The starting design was a 90-residue helical minibinder directed at a bacterial 1,4-alpha-glucan branching enzyme, of which the sequence here may be a single domain.

Target: MTLANTTTDHQTIRKWAEQRSGRPARVKTSEPGGILRIDFGEPDESLEEISWDEFFRIFDDRKLAFLYQERTQSGETSRFSKFVER

Starting design: GPILTKADAKEAIEYFNMQMPLDEVTTPEALLVHMNSLIGYLTMNVKGSPKVRRLYEELREAARFLIKNGRKAFEEAKAKLKYIAEELTQ

The predicted pose of the binder on its target:
Amino acid sequence: MTLANTTTDHQTIRKWAEQRSGRPARVKTSEPGGILRIDFGEPDESLEEISWDEFFRIFDDRKLAFLYQERTQSGETSRFSKFVER
Amino acid sequence: GPILTKADAKEAIEYFNMQMPLDEVTTPEALLVHMNSLIGYLTMNVKGSPKVRRLYEELREAARFLIKNGRKAFEEAKAKLKYIAEELTQ
């Protein structure tokens, strides 16, 4: 299988998420701004939906990169993503 | 949703550990990043698998416990994440 892709490009991230019905969110924590998450629609009371503008502001301020997979080994559309340090 | 195959689970766990393997995680904040990534991934499979739904719910509970208790919960939450990752590949 191919390695996961890594990007900092906002449009690539947004497109990947929206193609999977994902919306920008964060997990509420004690840290201001929380932890970024893509919300794929499964109910989760810890999630707060935010705008893409706010999502990418946090992403850039924290010097994050987006590690993601297009398809799983079996060929299914993947929802794997992870925010990593640039 | 689709059934999670053992091959897909093993691949996901490999990618999950990219950049920072779980054994090298030493802070609650970094552990929560790992947990958060796996939680999001598992949403793909919760409707198709009672096992995945159970592990997903256990992982969410562990993450909430870590958020609430911080450093005090670190070792227990880390152990739960390792257990869940192992179970997904069974």

All structures and binding effects described here were computed, not measured. The binder's first helix lay against the target's N-terminus, Gln69, Gln73 and Phe80. Its second helix crossed target Ile35, Arg37 and the stretch from Arg79 to Lys82, while its third faced the target's acidic Glu42, Asp44 and Glu45. Each mutant carried changes to the binder and was compared with the parent, the best design up to that point.

## Mutant 1

Glutamate in place of Met44, which rested against target Arg79, was combined with lysine in place of Arg64, which grazed target Glu45. The mutant was predicted to bind much more weakly. Both new residues formed salt bridges with those partners, but binder Asp8 and Tyr15 lost hydrogen bonds to the target backbone, perhaps outweighing the charge pairing.

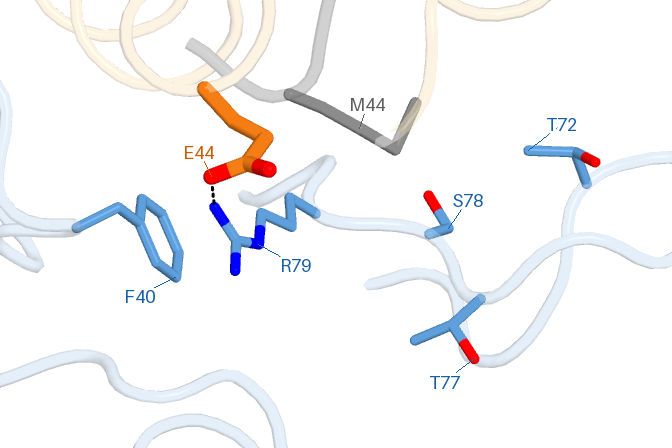
Glutamate (orange) in place of Met44 (gray), with target residues including Thr72 and Arg79 in blue. Throughout, dashed lines are the polar contacts of just the one model drawn; the text counts only contacts that most of the models share.

## Mutant 2

Methionine in place of Arg64 altered only the residue that grazed target Glu45. Predicted binding was far weaker, and no reliable complex emerged. Positive charge may suit this acidic patch, although so faint a contact hardly explains the size of the loss.

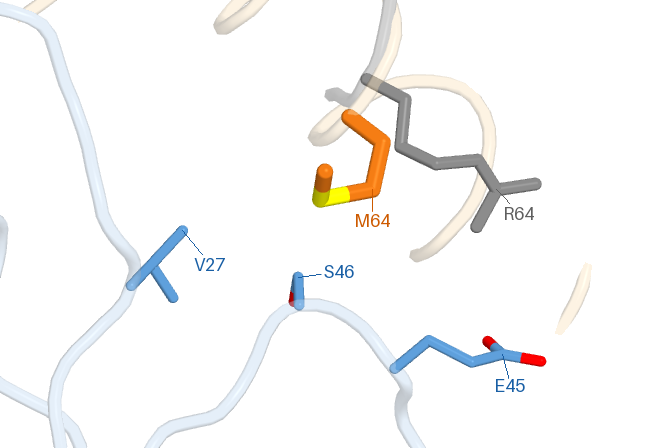
Methionine in place of Arg64, near target Val27, Glu45 and Ser46.

## Mutant 3

This mutant had tyrosine in place of Ile67, which touched target Thr29. It was expected to bind much more weakly and could not be placed with confidence. The larger ring may not have fitted beside this target loop.

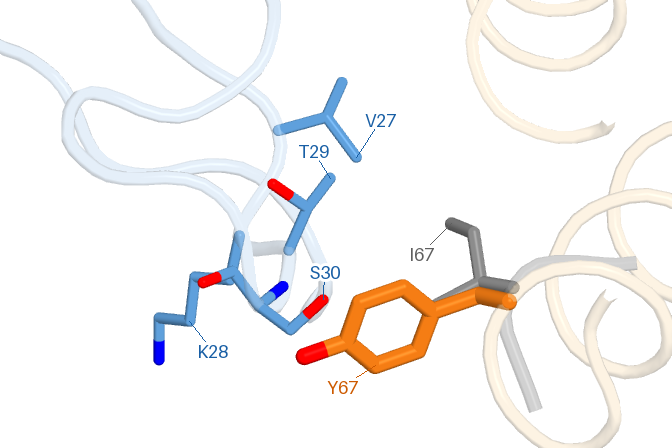
Tyrosine in place of Ile67, beside target Val27 to Ser30.

## Mutant 4

Aspartate in place of Glu11 accompanied valine in place of Asn36. Glu11 had hydrogen-bonded to target Gln69 and Gln73, and Asn36 to target Leu36 and Arg37. Much weaker binding was predicted, with no dependable arrangement. Aspartate has a shorter reach and valine's side chain cannot hydrogen-bond, so either change could have contributed.

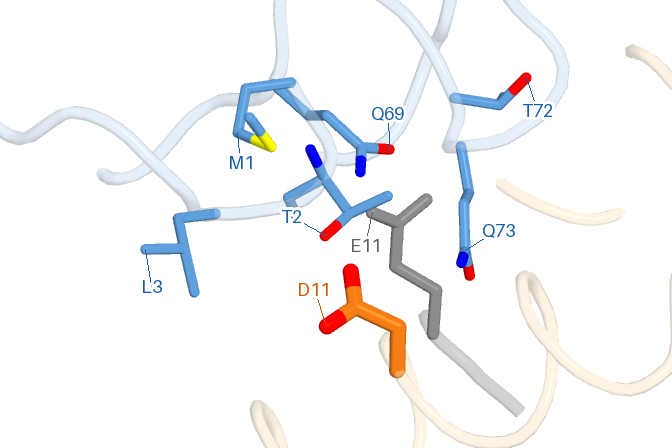
Aspartate in place of Glu11, with target Met1, Gln69 and Gln73.

## Mutant 5

Lysine was put in place of Tyr15, which contacted target Leu3, Ala4, Gln69 and Phe80, and methionine in place of Tyr56, which met target Glu42. Modelled binding weakened sharply, leaving the interface undefined. A charge among largely nonpolar neighbours was a plausible cause, but neither change was tested alone.

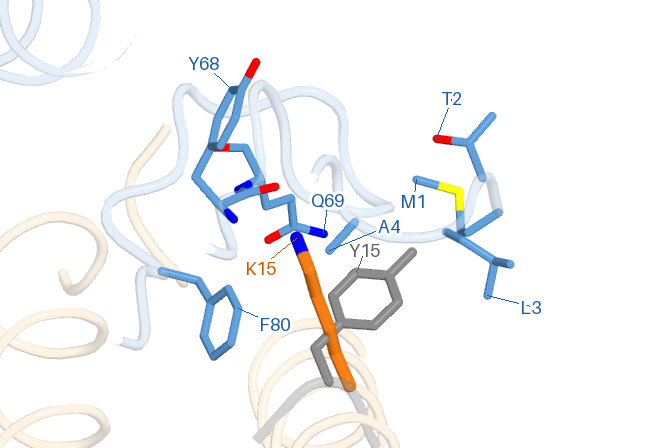
Lysine in place of Tyr15, laid onto the parent's pose near target Leu3, Ala4 and Phe80.

## Mutant 6

Methionine in place of Tyr15 was paired with phenylalanine in place of Tyr41. Both tyrosines had touched target Phe80, and Tyr15 had also hydrogen-bonded to the backbone of target Thr2. This mutant was predicted to bind much more tightly and became the parent.

Met15 gave up that bond but kept contact with target Leu3, Ala4, Gln69 and Phe80, while Phe41 stayed against target Phe80. Elsewhere, binder Glu29 and Leu32 gained contacts with target Ile35 and Val27, respectively, and binder Asp8 and Asn36 lost some hydrogen bonding. Shedding hydroxyl groups, which are costly to bury, probably suited the nonpolar patch, though the credit belongs to the pair.

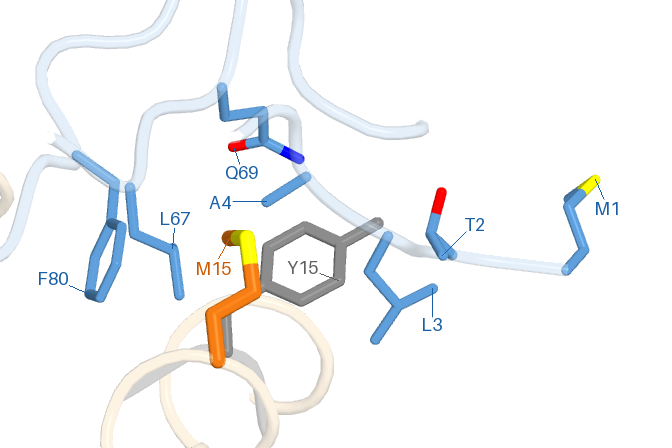
Methionine in place of Tyr15, among target Leu3, Ala4, Gln69 and Phe80.

## Mutant 7

Tryptophan was introduced in place of Gly40, which lay just within reach of target Phe40 and Arg79. The prediction was for far weaker binding, without a credible complex. The helix probably passed too close to the target to admit an indole ring.

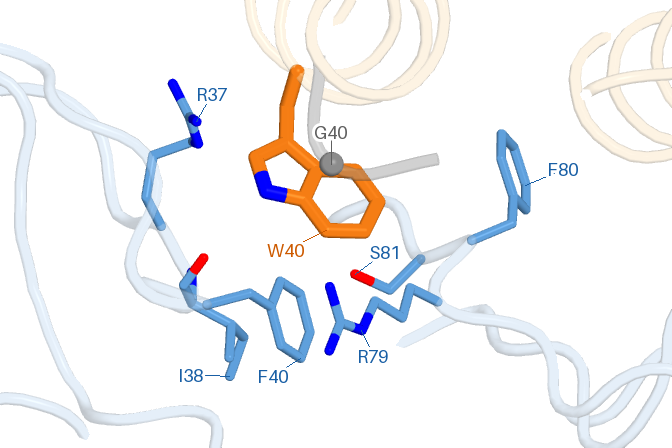
Tryptophan in place of Gly40, facing target Phe40, Arg79 and Phe80.

## Mutant 8

Leucine stood in place of Phe16, which leaned on target Phe80 and hydrogen-bonded through its backbone to target Lys82. The mutant was predicted to bind more tightly and was carried forward as the parent. Leu16 preserved both interactions, and binder Thr43 gained contact with target Phe40. A smaller hydrophobic residue may have let the helices settle more snugly.

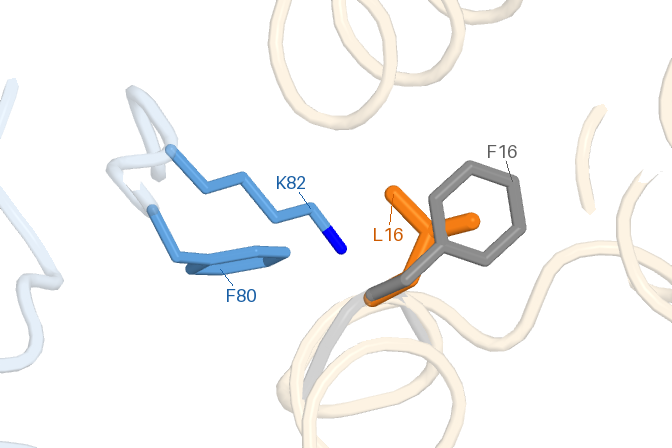
Leucine in place of Phe16, with target Phe80 and Lys82.

## Mutant 9

The change was leucine in place of Met20, a loop residue that brushed target Lys82. Predicted binding was essentially unchanged, so the parent was retained. Leu20 made a backbone hydrogen bond to that lysine, while binder Tyr56 lost contact with target Glu42. The side chain itself seemed to matter little.

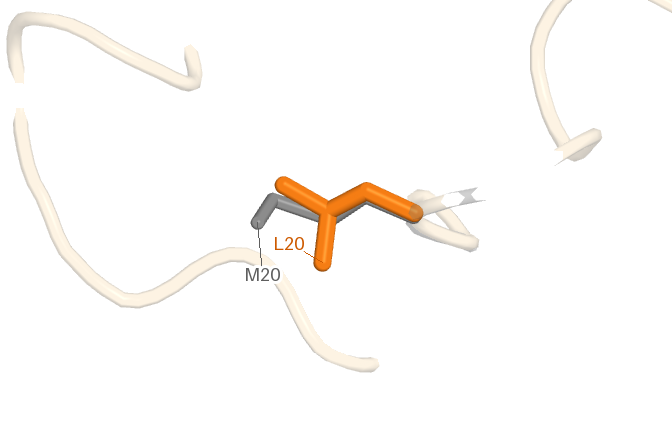
Leucine in place of Met20, with no target residue close enough to draw.

## Mutant 10

Glutamine was tested in place of His34, which lay against target Lys82 and hydrogen-bonded to it. The mutant was expected to bind about as tightly as the parent and was set aside. Gln34 kept the hydrogen bond without the packing, suggesting that a polar acceptor sufficed.

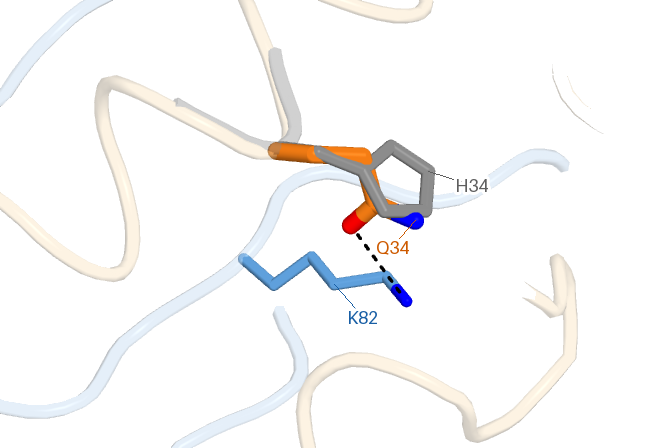
Glutamine in place of His34, beside target Lys82.

## Mutant 11

Isoleucine in place of Met15, from the patch around target Leu3 and Phe80, came with leucine in place of Asn17, which skimmed target Lys82. Computed binding hardly moved, and neither change was kept. Ile15 exchanged target Gln69 for Leu67 while holding its other partners, and Leu17 made no lasting contact. The patch apparently accepted another aliphatic shape.

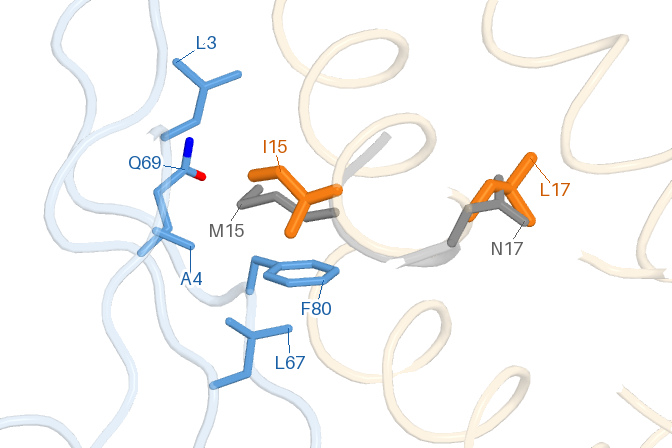
Isoleucine in place of Met15 and leucine in place of Asn17, with target Leu3, Leu67 and Phe80.

## Mutant 12

This mutant combined phenylalanine in place of Ala12, which touched target Phe80, with tyrosine in place of Glu14, which touched target Leu3. It was predicted to bind far more weakly. Phe12 still met target Phe80 and Tyr14 reached target Met1, but binder Met15 lost target Leu3 and binder Leu16 lost target Phe80. The added bulk may have displaced these neighbours.

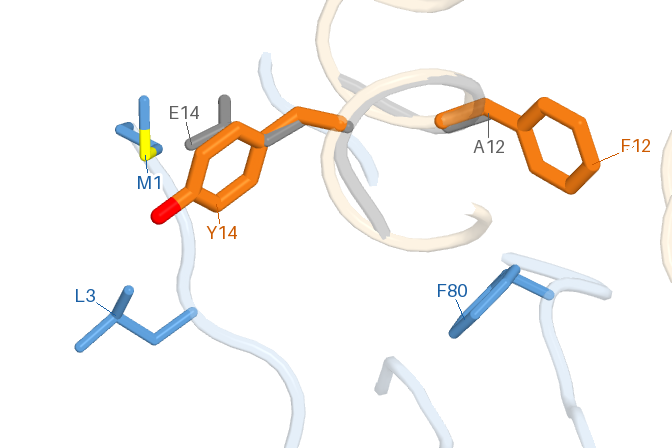
Phenylalanine in place of Ala12 and tyrosine in place of Glu14, with target Met1, Leu3 and Phe80.

## Mutant 13

Valine in place of Ala7, at the fringe of target Gln73, accompanied methionine in place of Arg60, which hydrogen-bonded to the backbone of target Pro43. Expected binding fell steeply, and no trustworthy pose remained. Methionine cannot donate that bond, though crowding by valine could also have mattered.

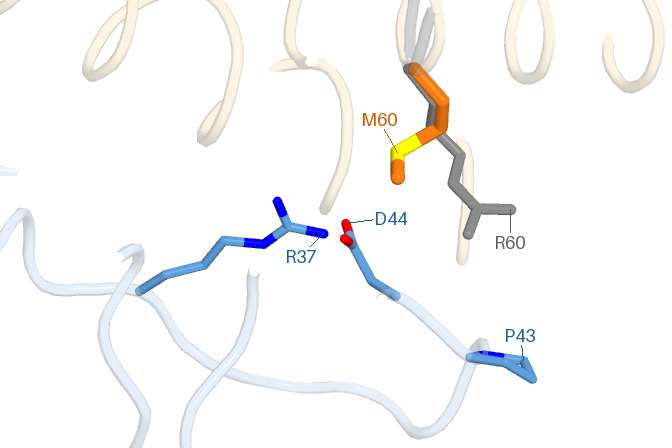
Methionine in place of Arg60, laid onto the parent's pose near target Arg37, Pro43 and Asp44.

## Mutant 14

Histidine in place of Thr5 altered a loop residue that scarcely met target Ser74. Binding was predicted to stay about level, and the parent stood. His5 and binder Asp8 pressed against that serine, while binder Thr43 and Met44 lost target Phe40 and Thr72, respectively. These shifts may have cancelled out.

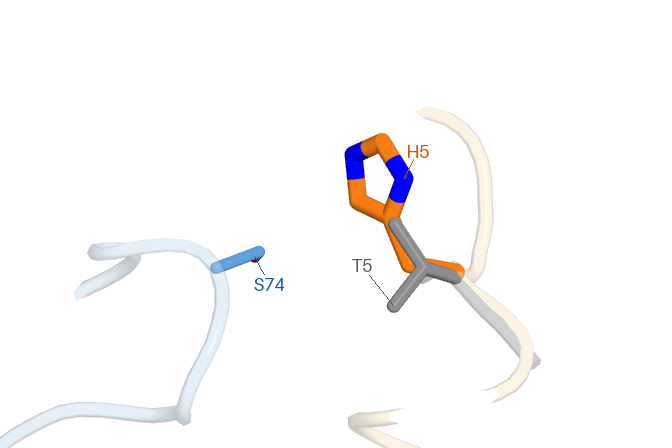
Histidine in place of Thr5, next to target Ser74.

## Mutant 15

Phenylalanine was put in place of Asn36, which hydrogen-bonded to target Arg37. Predicted affinity remained similar, and the change was not adopted. The ring lay across target Val27, Ile35 and Arg37, so broader packing probably compensated for the missing bond.

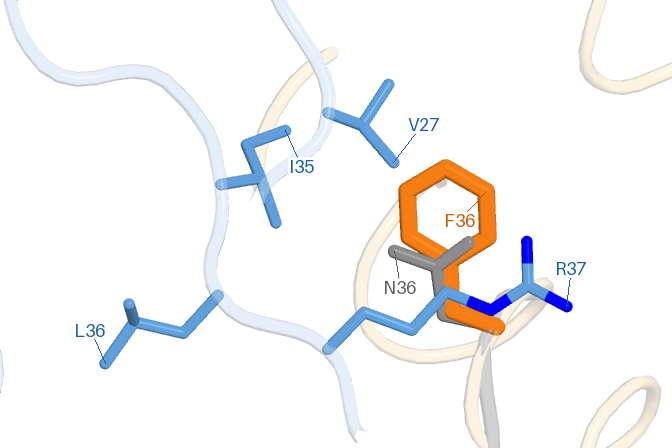
Phenylalanine in place of Asn36, with target Val27, Ile35 and Arg37.

## Mutant 16

Glutamate in place of Ser37 was joined by glutamine in place of Phe41. Both old residues touched target Phe80, and Ser37 also hydrogen-bonded to the backbone of target Ser81. The pair was predicted to bind much more weakly. Glu37 lost that bond but formed a salt bridge with target Lys82, and Gln41 bonded to the backbone of target Arg79 and Phe80. These polar gains apparently could not replace a compact serine and a nonpolar ring.

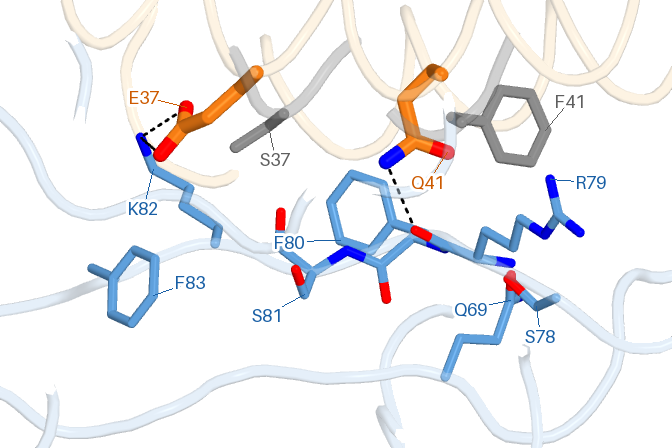
Glutamate in place of Ser37 and glutamine in place of Phe41, along target Ser78 to Phe83.

## Mutant 17

The changes were aspartate in place of Met15, which contacted target Leu3, Ala4, Gln69 and Phe80, and valine in place of Ile39, which grazed target Arg37. Far weaker binding was computed, with no convincing placement. As in mutant 5, burying a charge at position 15 was the likelier cause, though it was not isolated.

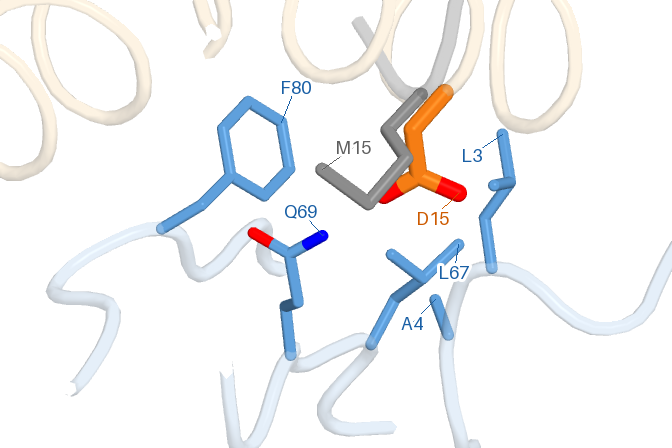
Aspartate in place of Met15, laid onto the parent's pose near target Leu3, Ala4 and Phe80.

## Mutant 18

Tyrosine in place of Pro2, which touched target Glu76, was paired with glutamate in place of Ser37, which sat against target Phe80, Ser81 and Lys82. The mutant was expected to bind much more weakly. Tyr2 kept its partner, Glu37 traded the backbone bond for a salt bridge with target Lys82, and binder Met15 lost target Leu3 and Ala4. Together with mutant 16, this suggested that glutamate fitted poorly at position 37.

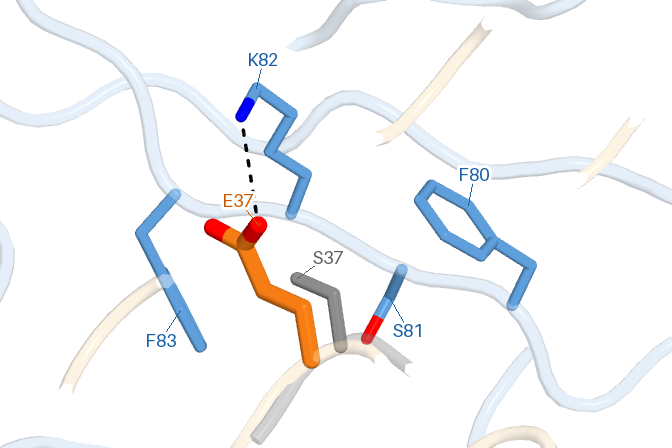
Glutamate in place of Ser37, beside target Phe80 to Phe83.

## The final design and the target's preferences

The best design overall was mutant 8, with methionine in place of Tyr15, leucine in place of Phe16 and phenylalanine in place of Tyr41. It was predicted to bind much more tightly than the starting design, through a confidently modelled interface.

Final design: GPILTKADAKEAIEMLNMQMPLDEVTTPEALLVHMNSLIGFLTMNVKGSPKVRRLYEELREAARFLIKNGRKAFEEAKAKLKYIAEELTQ

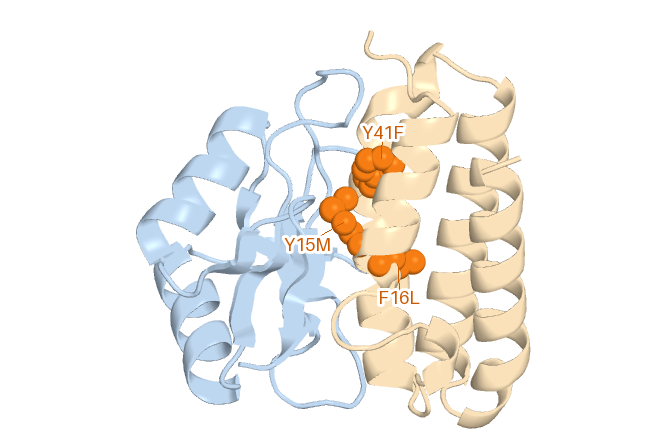
The final complex, with the target pale blue, the binder pale orange and the changed side chains as orange spheres.

The predictions favored a nonpolar cluster around target Phe80, built from binder Ala12, Leu16, Phe41 and methionine or possibly isoleucine at position 15. Polar binder residues flanked it: Asp8 and Glu11 at the loop around target Gln73, Ser37 at the backbone of target Ser81, Thr43 at target Arg79, and histidine or glutamine at position 34 facing target Lys82. Binder position 36 accepted either asparagine or phenylalanine.

The predictions also favored keeping binder Arg64 and avoiding large rings at positions 40 and 67. Paired changes argued, less directly, against charge at position 15, glutamate at 37 and added bulk at 12 and 14. New salt bridges never accompanied tighter predicted binding, whereas well-fitted nonpolar side chains around target Phe80 did.